A tryptophan on a helix of a bacterial replication protein, with leucines, a histidine and a lysine nearby, marked the site for this series of nanobody designs. No assay was involved: every structure was predicted, and every outcome was computed from the modelled interface.

The target sequence was: MNSEPSLTSTSAPALPIHWIESLFQRMTFAYGAKFADQWKGIDPDGLKRHWAEKLAGLTGEQLKAGVAKLDTLDWPPSLPQFIRLCKPTVEAVAAYYEALAGIEARKRGEMGKWSHPAIFWAATPMAYDFDQMTYSQIKHRWERALDEQLDKGEWRDIPKPVLALPEPGKTGLSREKAAQLVKDYGAEGVVKSATSKTDHKHWAKKIKARQKRGDKSLTLIQIKFADEALVGADA

The starting nanobody was: QLQLVESGGGLVQAGGSLRLSCTASNSYYVIGWFRQGPGKEREFVAYINDIFGGTYYADSVKGRFTISRDNAKNTLYLQMNSLKSEDTAVYYCAAITSLRNMDGNVWGKGTRVTVSS

Structure prediction before any mutation:
């Protein structure tokens, strides 16, 4: 009875191998013998496949950010070091004060100044803690929330604020409306994230359905990734 | 919103050369050329990976076509040499602005290339 998935199936897509070859050529030009010596004695085909699999979880913006930083390094990065280069570095203390100022601006109906969307989305579920606690009291929770957001690599647009200015005699009602909006933000974000994890291959099935309809907006890259994600698909 | 404008199409004799241009109004992650011949499906020609910088060609055009880019002008080129009647098609510039679902394709309107024998 063969009801179990094949152990040889991969659950994650990989970048095209020739993309990794181009990245390695860039590193060869940037680092010369340092790059060649770094991987001396390592199976080159296995190395490329491993990088292709591990980098496939990053967004294009993350990958471009990592590539842009290669020119500033004295030594070629390992895979974990390159992945860290792809993720933005945000100083937690500076981001906290930016978020504090941004939350206050949004109470006035202003967008706030947000240097990175991860700061906004990390701060939103903690908005009431920002009002009631010092940085030292929330530091660990803030740093964890910020790191979790930075690891996502994609964020929804920062929504327009809802003005919640208290009126004479109605302060509690305005606060309740503001609190409900913050809850709806958090709950909606969590629900969408959980929903997106229910079918790892849904996006690939959508691509194949569009291909069958003759959708001319499809690219060869999209079709190739969809075919690779649907192991055993006979097109 | 990203917009792509092609130019440089025309009539050329077999064995001749032609250079296509595509000007992009904004940034992208992948940009390339596709073509659709009379009565045929759209097919890949070549692309540039703007993330890592590599170029990639369909087997049918390797050695004859060269894709290149002028970053200052945000303009993509396709140098087509040793043209054959089979290269007759509408050539489309296309770009990808998202790697996750690969649904963010932007297409130009196309430029016609006719190779006479």
């Amino acid at each position: 009875m063969n009801s179990e998935p094949s152990l040889t199936s991969t659950s994650a897509p990989a970048l095209p191998i020739h993309w990794i070859e181009s990245l390695f050529q860039r590193m060869t030009f940037a680092y010369g013998a340092k790059f060649a010596d770094q991987w001396k004695g390592i199976d080159p085909d296995g190395l490329k496949r491993h990088w292709a699999e591990k980098l496939a979880g990053l967004t294009g913006e993350q990958l471009k950010a990592g590539v842009a930083k290669l020119d500033t390094l004295d030594w070629p990065p390992s895979l974990p070091q390159f992945i860290r280069l792809c993720k933005p570095t945000v100083e937690a203390v500076a981001a906290y004060y930016e978020a504090l100022a941004g939350i206050e601006a949004r109470k006035r109906g202003e967008m706030g100044k947000w240097s990175h969307p991860a700061i906004f989305w990390a701060a939103t579920p903690m908005a009431y803690d920002f009002d009631q606690m010092t940085y030292s009291q929330i530091k660990h929770r803030w740093e964890r929330a910020l790191d979790e957001q930075l690891d996502k690599g994609e964020w929804r647009d920062i929504p327009k604020p809802v003005l919640a200015l208290p009126e004479p005699g109605k302060t509690g009602l305005s606060r309740e409306k503001a609190a409900q909006l913050v809850k709806d933000y958090g709950a909606e974000g969590v629900v969408k994230s959980a929903t997106s994890k229910t079918d790892h291959k849904h996006w690939a099935k959508k691509i194949k359905a569009r291909q069958k309809r003759g959708d001319k907006s499809l690219t060869l890259i999209q079709i190739k990734f969809a075919d690779e994600a649907l192991v055993g698909a006979d097109a | 919103q990203l917009q792509l404008v092609e130019s440089g199409g025309g009539l050329v004799q077999a064995g001749g050369s032609l250079r296509l241009s595509c000007t992009a109004s904004n940034s992208y992650y992948v940009i390339g050329w596709f073509r659709q011949g009379p009565g045929k499906e759209r097919e890949f020609v070549a692309y540039i990976n703007d993330i890592f910088g590599g170029t990639y060609y369909a087997d049918s055009v390797k050695g004859r076509f060269t894709i290149s880019r002028d970053n200052a002008k945000n303009t993509l080129y396709l140098q087509m040499n040793s043209l054959k009647s089979e290269d007759t098609a509408v050539y489309y510039c296309a770009a990808i602005t998202s790697l996750r679902n690969m649904d963010g394709n932007v297409w130009g309107k196309g430029t016609r290339v006719t190779v006479s024998s």

Numbering ran sequentially along each chain rather than by an antibody scheme. That tryptophan, the target's W19, lay against the binder's V30, N49, F52, Y56 and L99 and formed a hydrogen bond with its Y47. Nearby, the binder's Y29 and I51 rested against the target's K64, which made a salt bridge with the binder's D50.

The first variant, N105D, left predicted binding about the same. Neither the asparagine nor the aspartate held a steady contact with the target, so although the pose shifted, the new charge apparently found no partner. The starting design remained the running best.

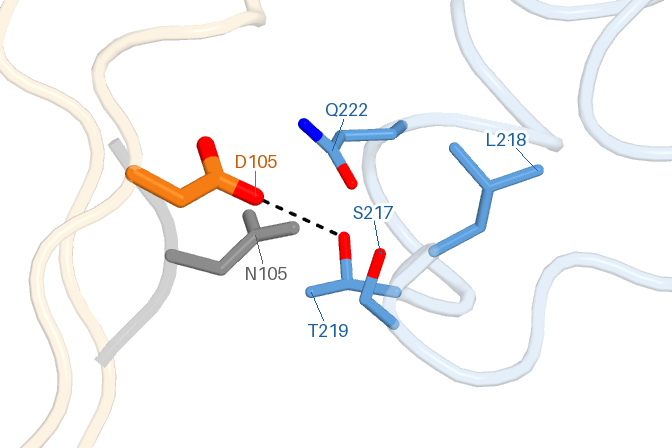
The N105D swap is shown with the old side chain in gray, the new one in orange, and the target's S217, L218, T219 and Q222 in blue. These views use one predicted model apiece and draw its polar contacts as dashes; only those that persist from model to model count as bonds in the text.

G54K was predicted to diminish binding sharply. The binder's glycine had only grazed the target's S22, and with lysine there the nanobody could not be placed with confidence. Perhaps there was no room for a large side chain, or the loop needed a backbone shape that glycine adopts most easily.

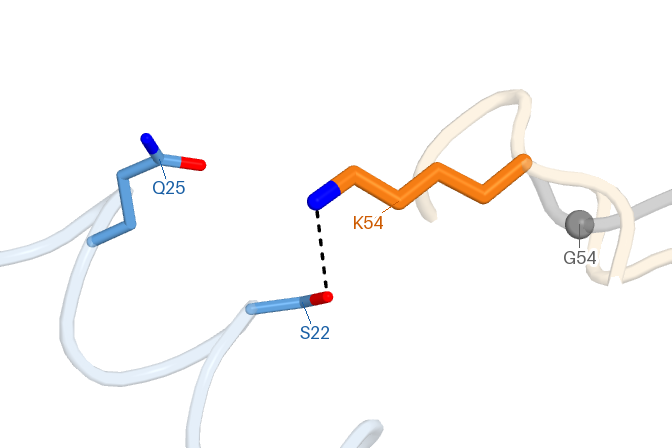
G54K is shown with the target's S22 and Q25.

One position earlier, G53D had a positive predicted effect. The glycine had made no lasting contact, whereas the aspartate, in a shifted pose, just reached the target's R26. Attraction between opposite charges may have helped, although so light a touch was thin evidence. This variant became the running best.

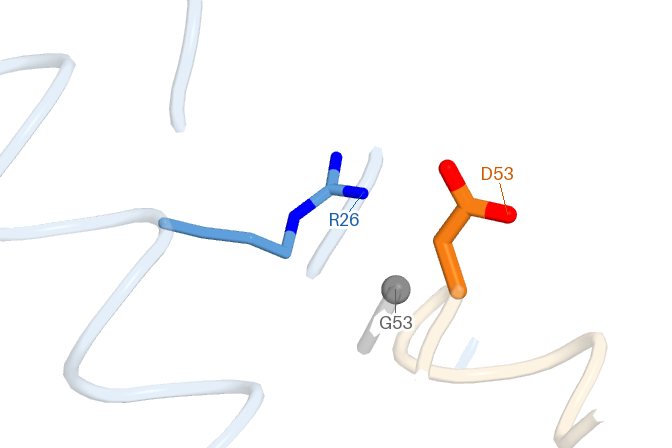
G53D appears beside the target's R26.

On that background, S98K was predicted to diminish binding and was dropped. The pose moved, but neither serine nor lysine engaged the target consistently, so the contacts did not explain the loss.

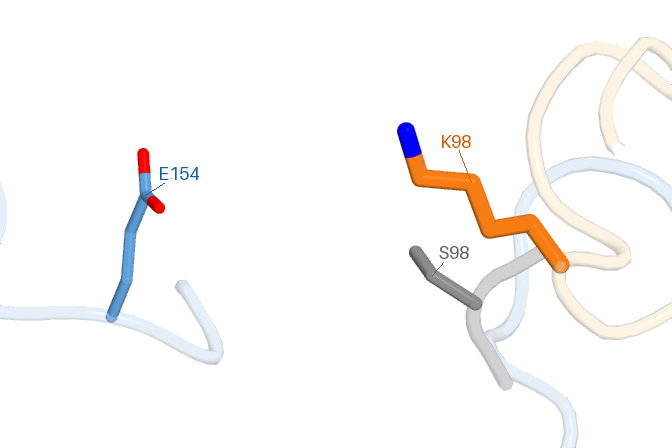
S98K is drawn with the target's E154.

For G32A, the predicted effect was strongly negative. Neither residue had a stable target contact, yet the pose changed. The added methyl group may have disturbed the nanobody's own packing, and with it the placement of the binding loops.

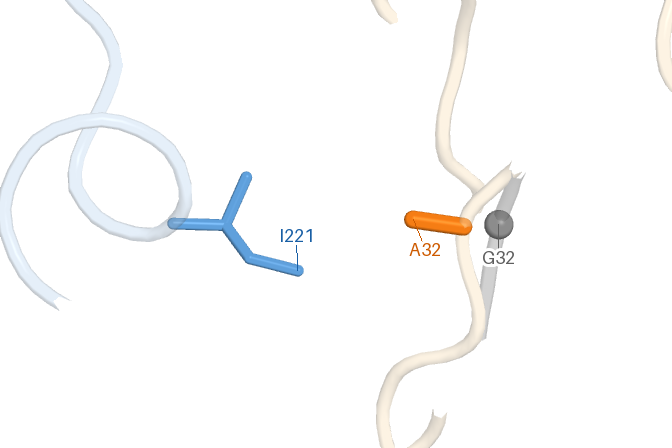
G32A is shown with the target's I221, the old binder laid onto the new pose.

M102P also had a negative predicted effect. The pose shifted, with no persistent target contact at this position before or after. Proline restricts the backbone and lacks an amide hydrogen, so an altered loop shape was one possible cause.

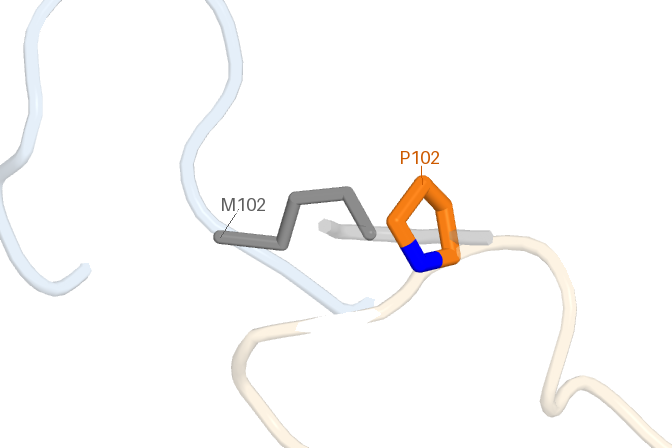
M102P is seen with the old binder overlaid on the new pose and no target residue near enough to draw.

Next, G104F was predicted to boost binding. Like the glycine before it, the phenylalanine made no steady contact with the target, leaving the gain without a direct explanation. Since the pose moved, the ring might have acted by settling the binder's own loop. The running best now carried G53D/G104F.

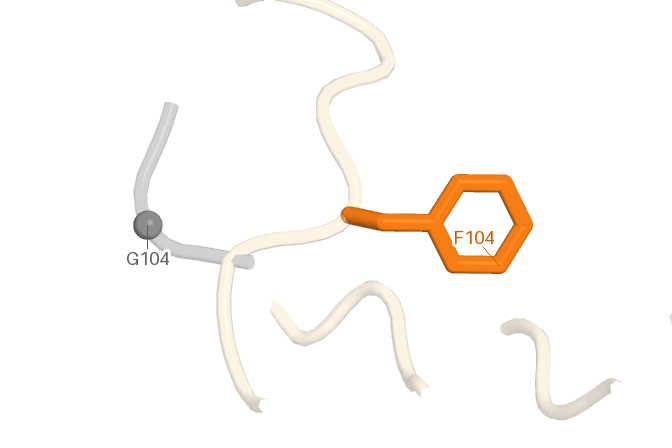
G104F is shown with the old binder laid onto the new pose and no target residue within drawing range.

The predicted effect of L99I was roughly neutral. Isoleucine sat against the target's W19 and G60 as leucine had, suggesting that either hydrophobic shape suited this spot. In the shifted pose, the binder's I51 gained packing with W19 and its R100 formed a salt bridge with the target's E154, but there was no net gain and leucine stayed.

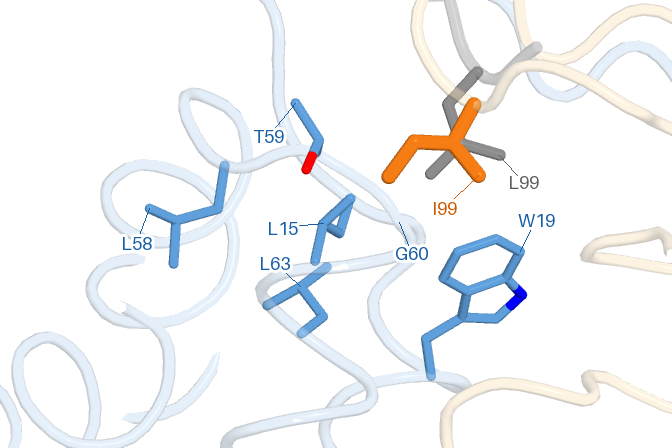
L99I appears among the target's L15, W19, L58, T59, G60 and L63, with the old binder overlaid on the new pose.

Y47M was predicted to diminish binding greatly. The tyrosine had formed hydrogen bonds with the target's H18 and W19, while methionine merely brushed H18 as the pose moved. A flexible, largely nonpolar side chain was probably a poor substitute for those polar links.

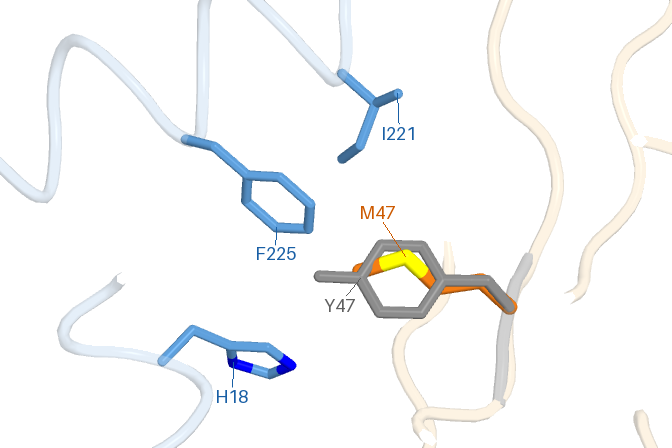
Y47M is drawn with the target's H18, I221 and F225, the old binder laid onto the new pose.

With Y56G, the predicted effect was negative. This tyrosine had lain against the target's H18 and W19 while hydrogen bonding to S22 and the backbone of H18, and glycine kept none of that. The pose shifted, and hydrogen bonds from the binder's Y29 and Y47 to the target's E61 and W19, respectively, were lost too. New contacts from the binder's Y28, F34 and F44 to the target's K64, T219 and I221 evidently did not compensate.

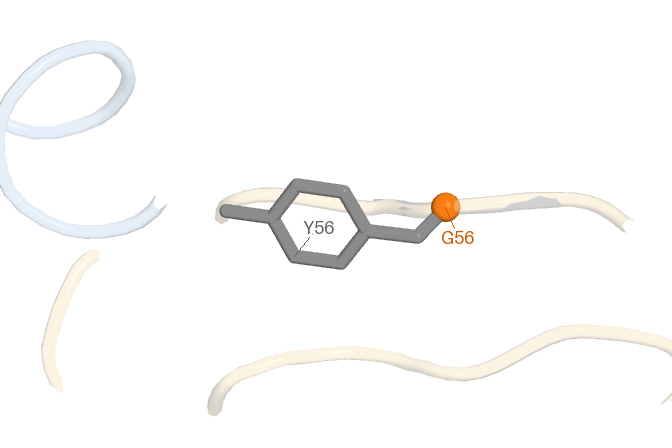
Y56G is shown with the old binder overlaid on the new pose and no target residue close enough to include.

Back at position 47, Y47F had a strongly negative predicted effect. The phenylalanine ring rested against the target's H18, but the hydrogen bonds to H18 and W19 were gone, and the binder's Y29 lost its packing with the target's E61. Because this swap removed only the hydroxyl, it pointed to that group as the feature both phenylalanine and methionine lacked.

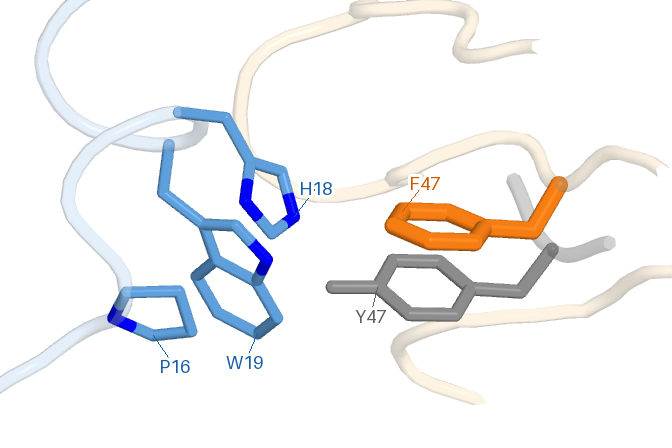
Y47F appears with the target's P16, H18 and W19.

V30A was predicted to boost binding. Valine had pressed against the target's W19, whereas alanine hardly reached it, and the binder's Y47 and I51 both gained packing against that tryptophan. Trimming one side chain seemed to let others close in. The swap was kept, making V30A/G53D/G104F the running best.

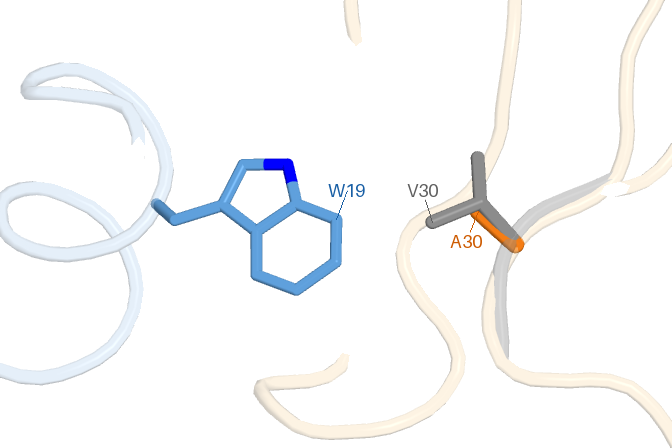
V30A is shown beside the target's W19, with the old binder laid onto the new pose.

Adding a hydroxyl through F104Y was predicted to diminish binding. Unlike phenylalanine, the tyrosine found a partner, the target's L7. As the pose shifted, the binder's Y47 gained packing with the target's L7 and H18, and its A30 with W19, but its Y56 no longer lay against W19. That loss may have outweighed the additions, and phenylalanine stayed.

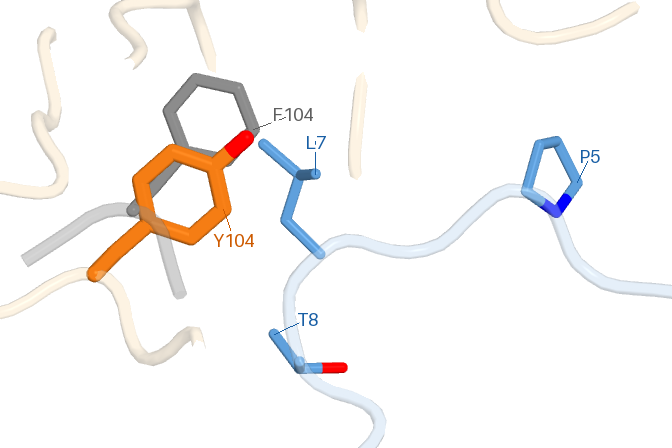
F104Y is drawn with the target's P5, L7 and T8.

The predicted effect of I51D was large and negative. Isoleucine had nestled among the target's W19, G60, L63 and K64, and with aspartate no reliable pose emerged. Burying a carboxylate in this mostly nonpolar patch was probably too costly, even with a lysine nearby.

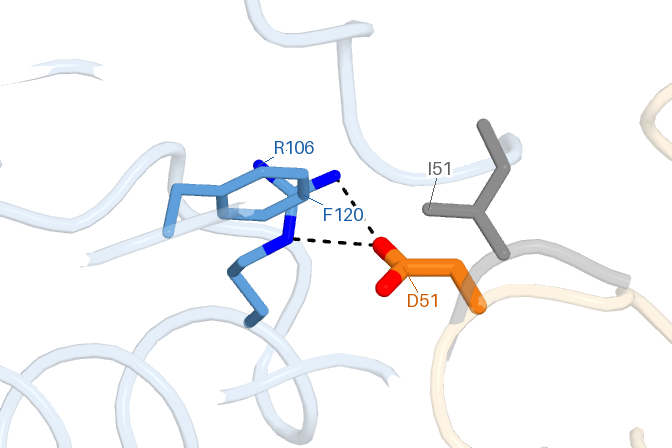
I51D is shown with the target's R106 and F120, the old binder overlaid on the new pose.

R100Y made little difference to predicted binding. In the running best, the arginine only skimmed the target's P13, and tyrosine did likewise, as might be expected at the rim of an interface. Arginine was retained.

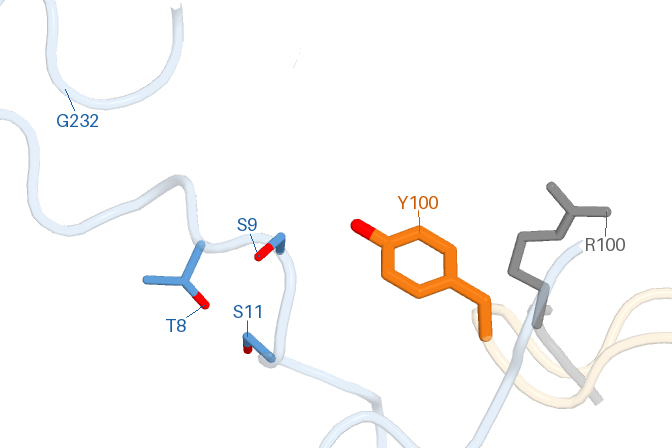
R100Y appears with the target's T8, S9, S11 and G232.

G54L was predicted to diminish binding severely. Glycine's faint contact with the target's S22 again gave way to a complex that could not be modelled confidently. Since uncharged leucine fared like lysine, bulk or backbone geometry was a likelier cause than charge.

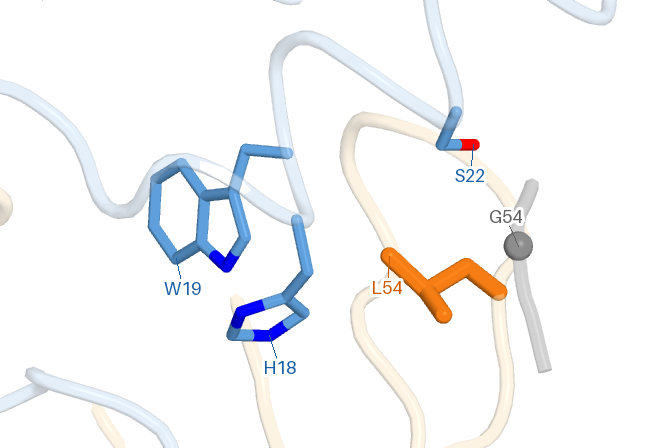
G54L is drawn with the target's H18, W19 and S22.

The best design overall was therefore V30A/G53D/G104F, which had a confidently modelled interface and was predicted to bind far better than the start.

Its sequence was: QLQLVESGGGLVQAGGSLRLSCTASNSYYAIGWFRQGPGKEREFVAYINDIFDGTYYADSVKGRFTISRDNAKNTLYLQMNSLKSEDTAVYYCAAITSLRNMDFNVWGKGTRVTVSS

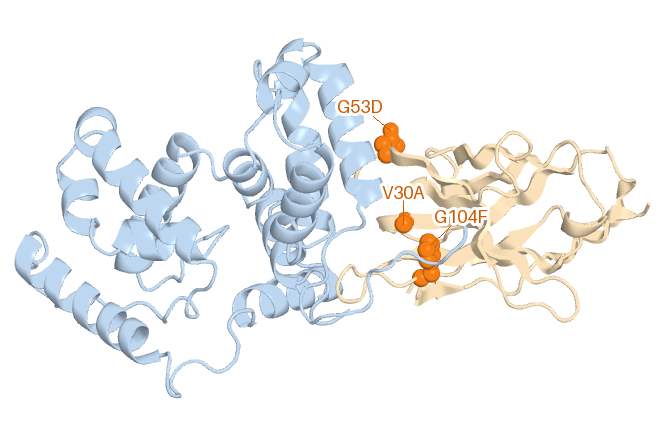
The whole final complex is shown with the target in pale blue, the binder in pale orange, and the side chains that differ from the start as orange spheres.

Taken together, the predictions favored a binder that enclosed the target's W19 and covered the nonpolar surface beside it. On the binder, that meant a tyrosine at 47 for its hydrogen bonds, another at 56 for both packing and hydrogen bonding, a hydrophobic side chain at 51, and leucine or isoleucine at 99. In the final model, the binder's F52 spread over the target's L15, W19, S22, L23, L63 and V67, its N49 lay against W19, and its Y29 and D50 engaged K64, although none of these was varied. The binder's M102 also ended up against the target's P16 and W19.

Around that core, the predictions preferred a small alanine at 30, an aspartate at 53, a phenylalanine at 104, and glycines at 32 and 54. They disfavored losing the hydroxyl at 47 or the side chain at 56, an acid at 51, added bulk at 32 or 54, lysine at 98, proline at 102 and tyrosine at 104.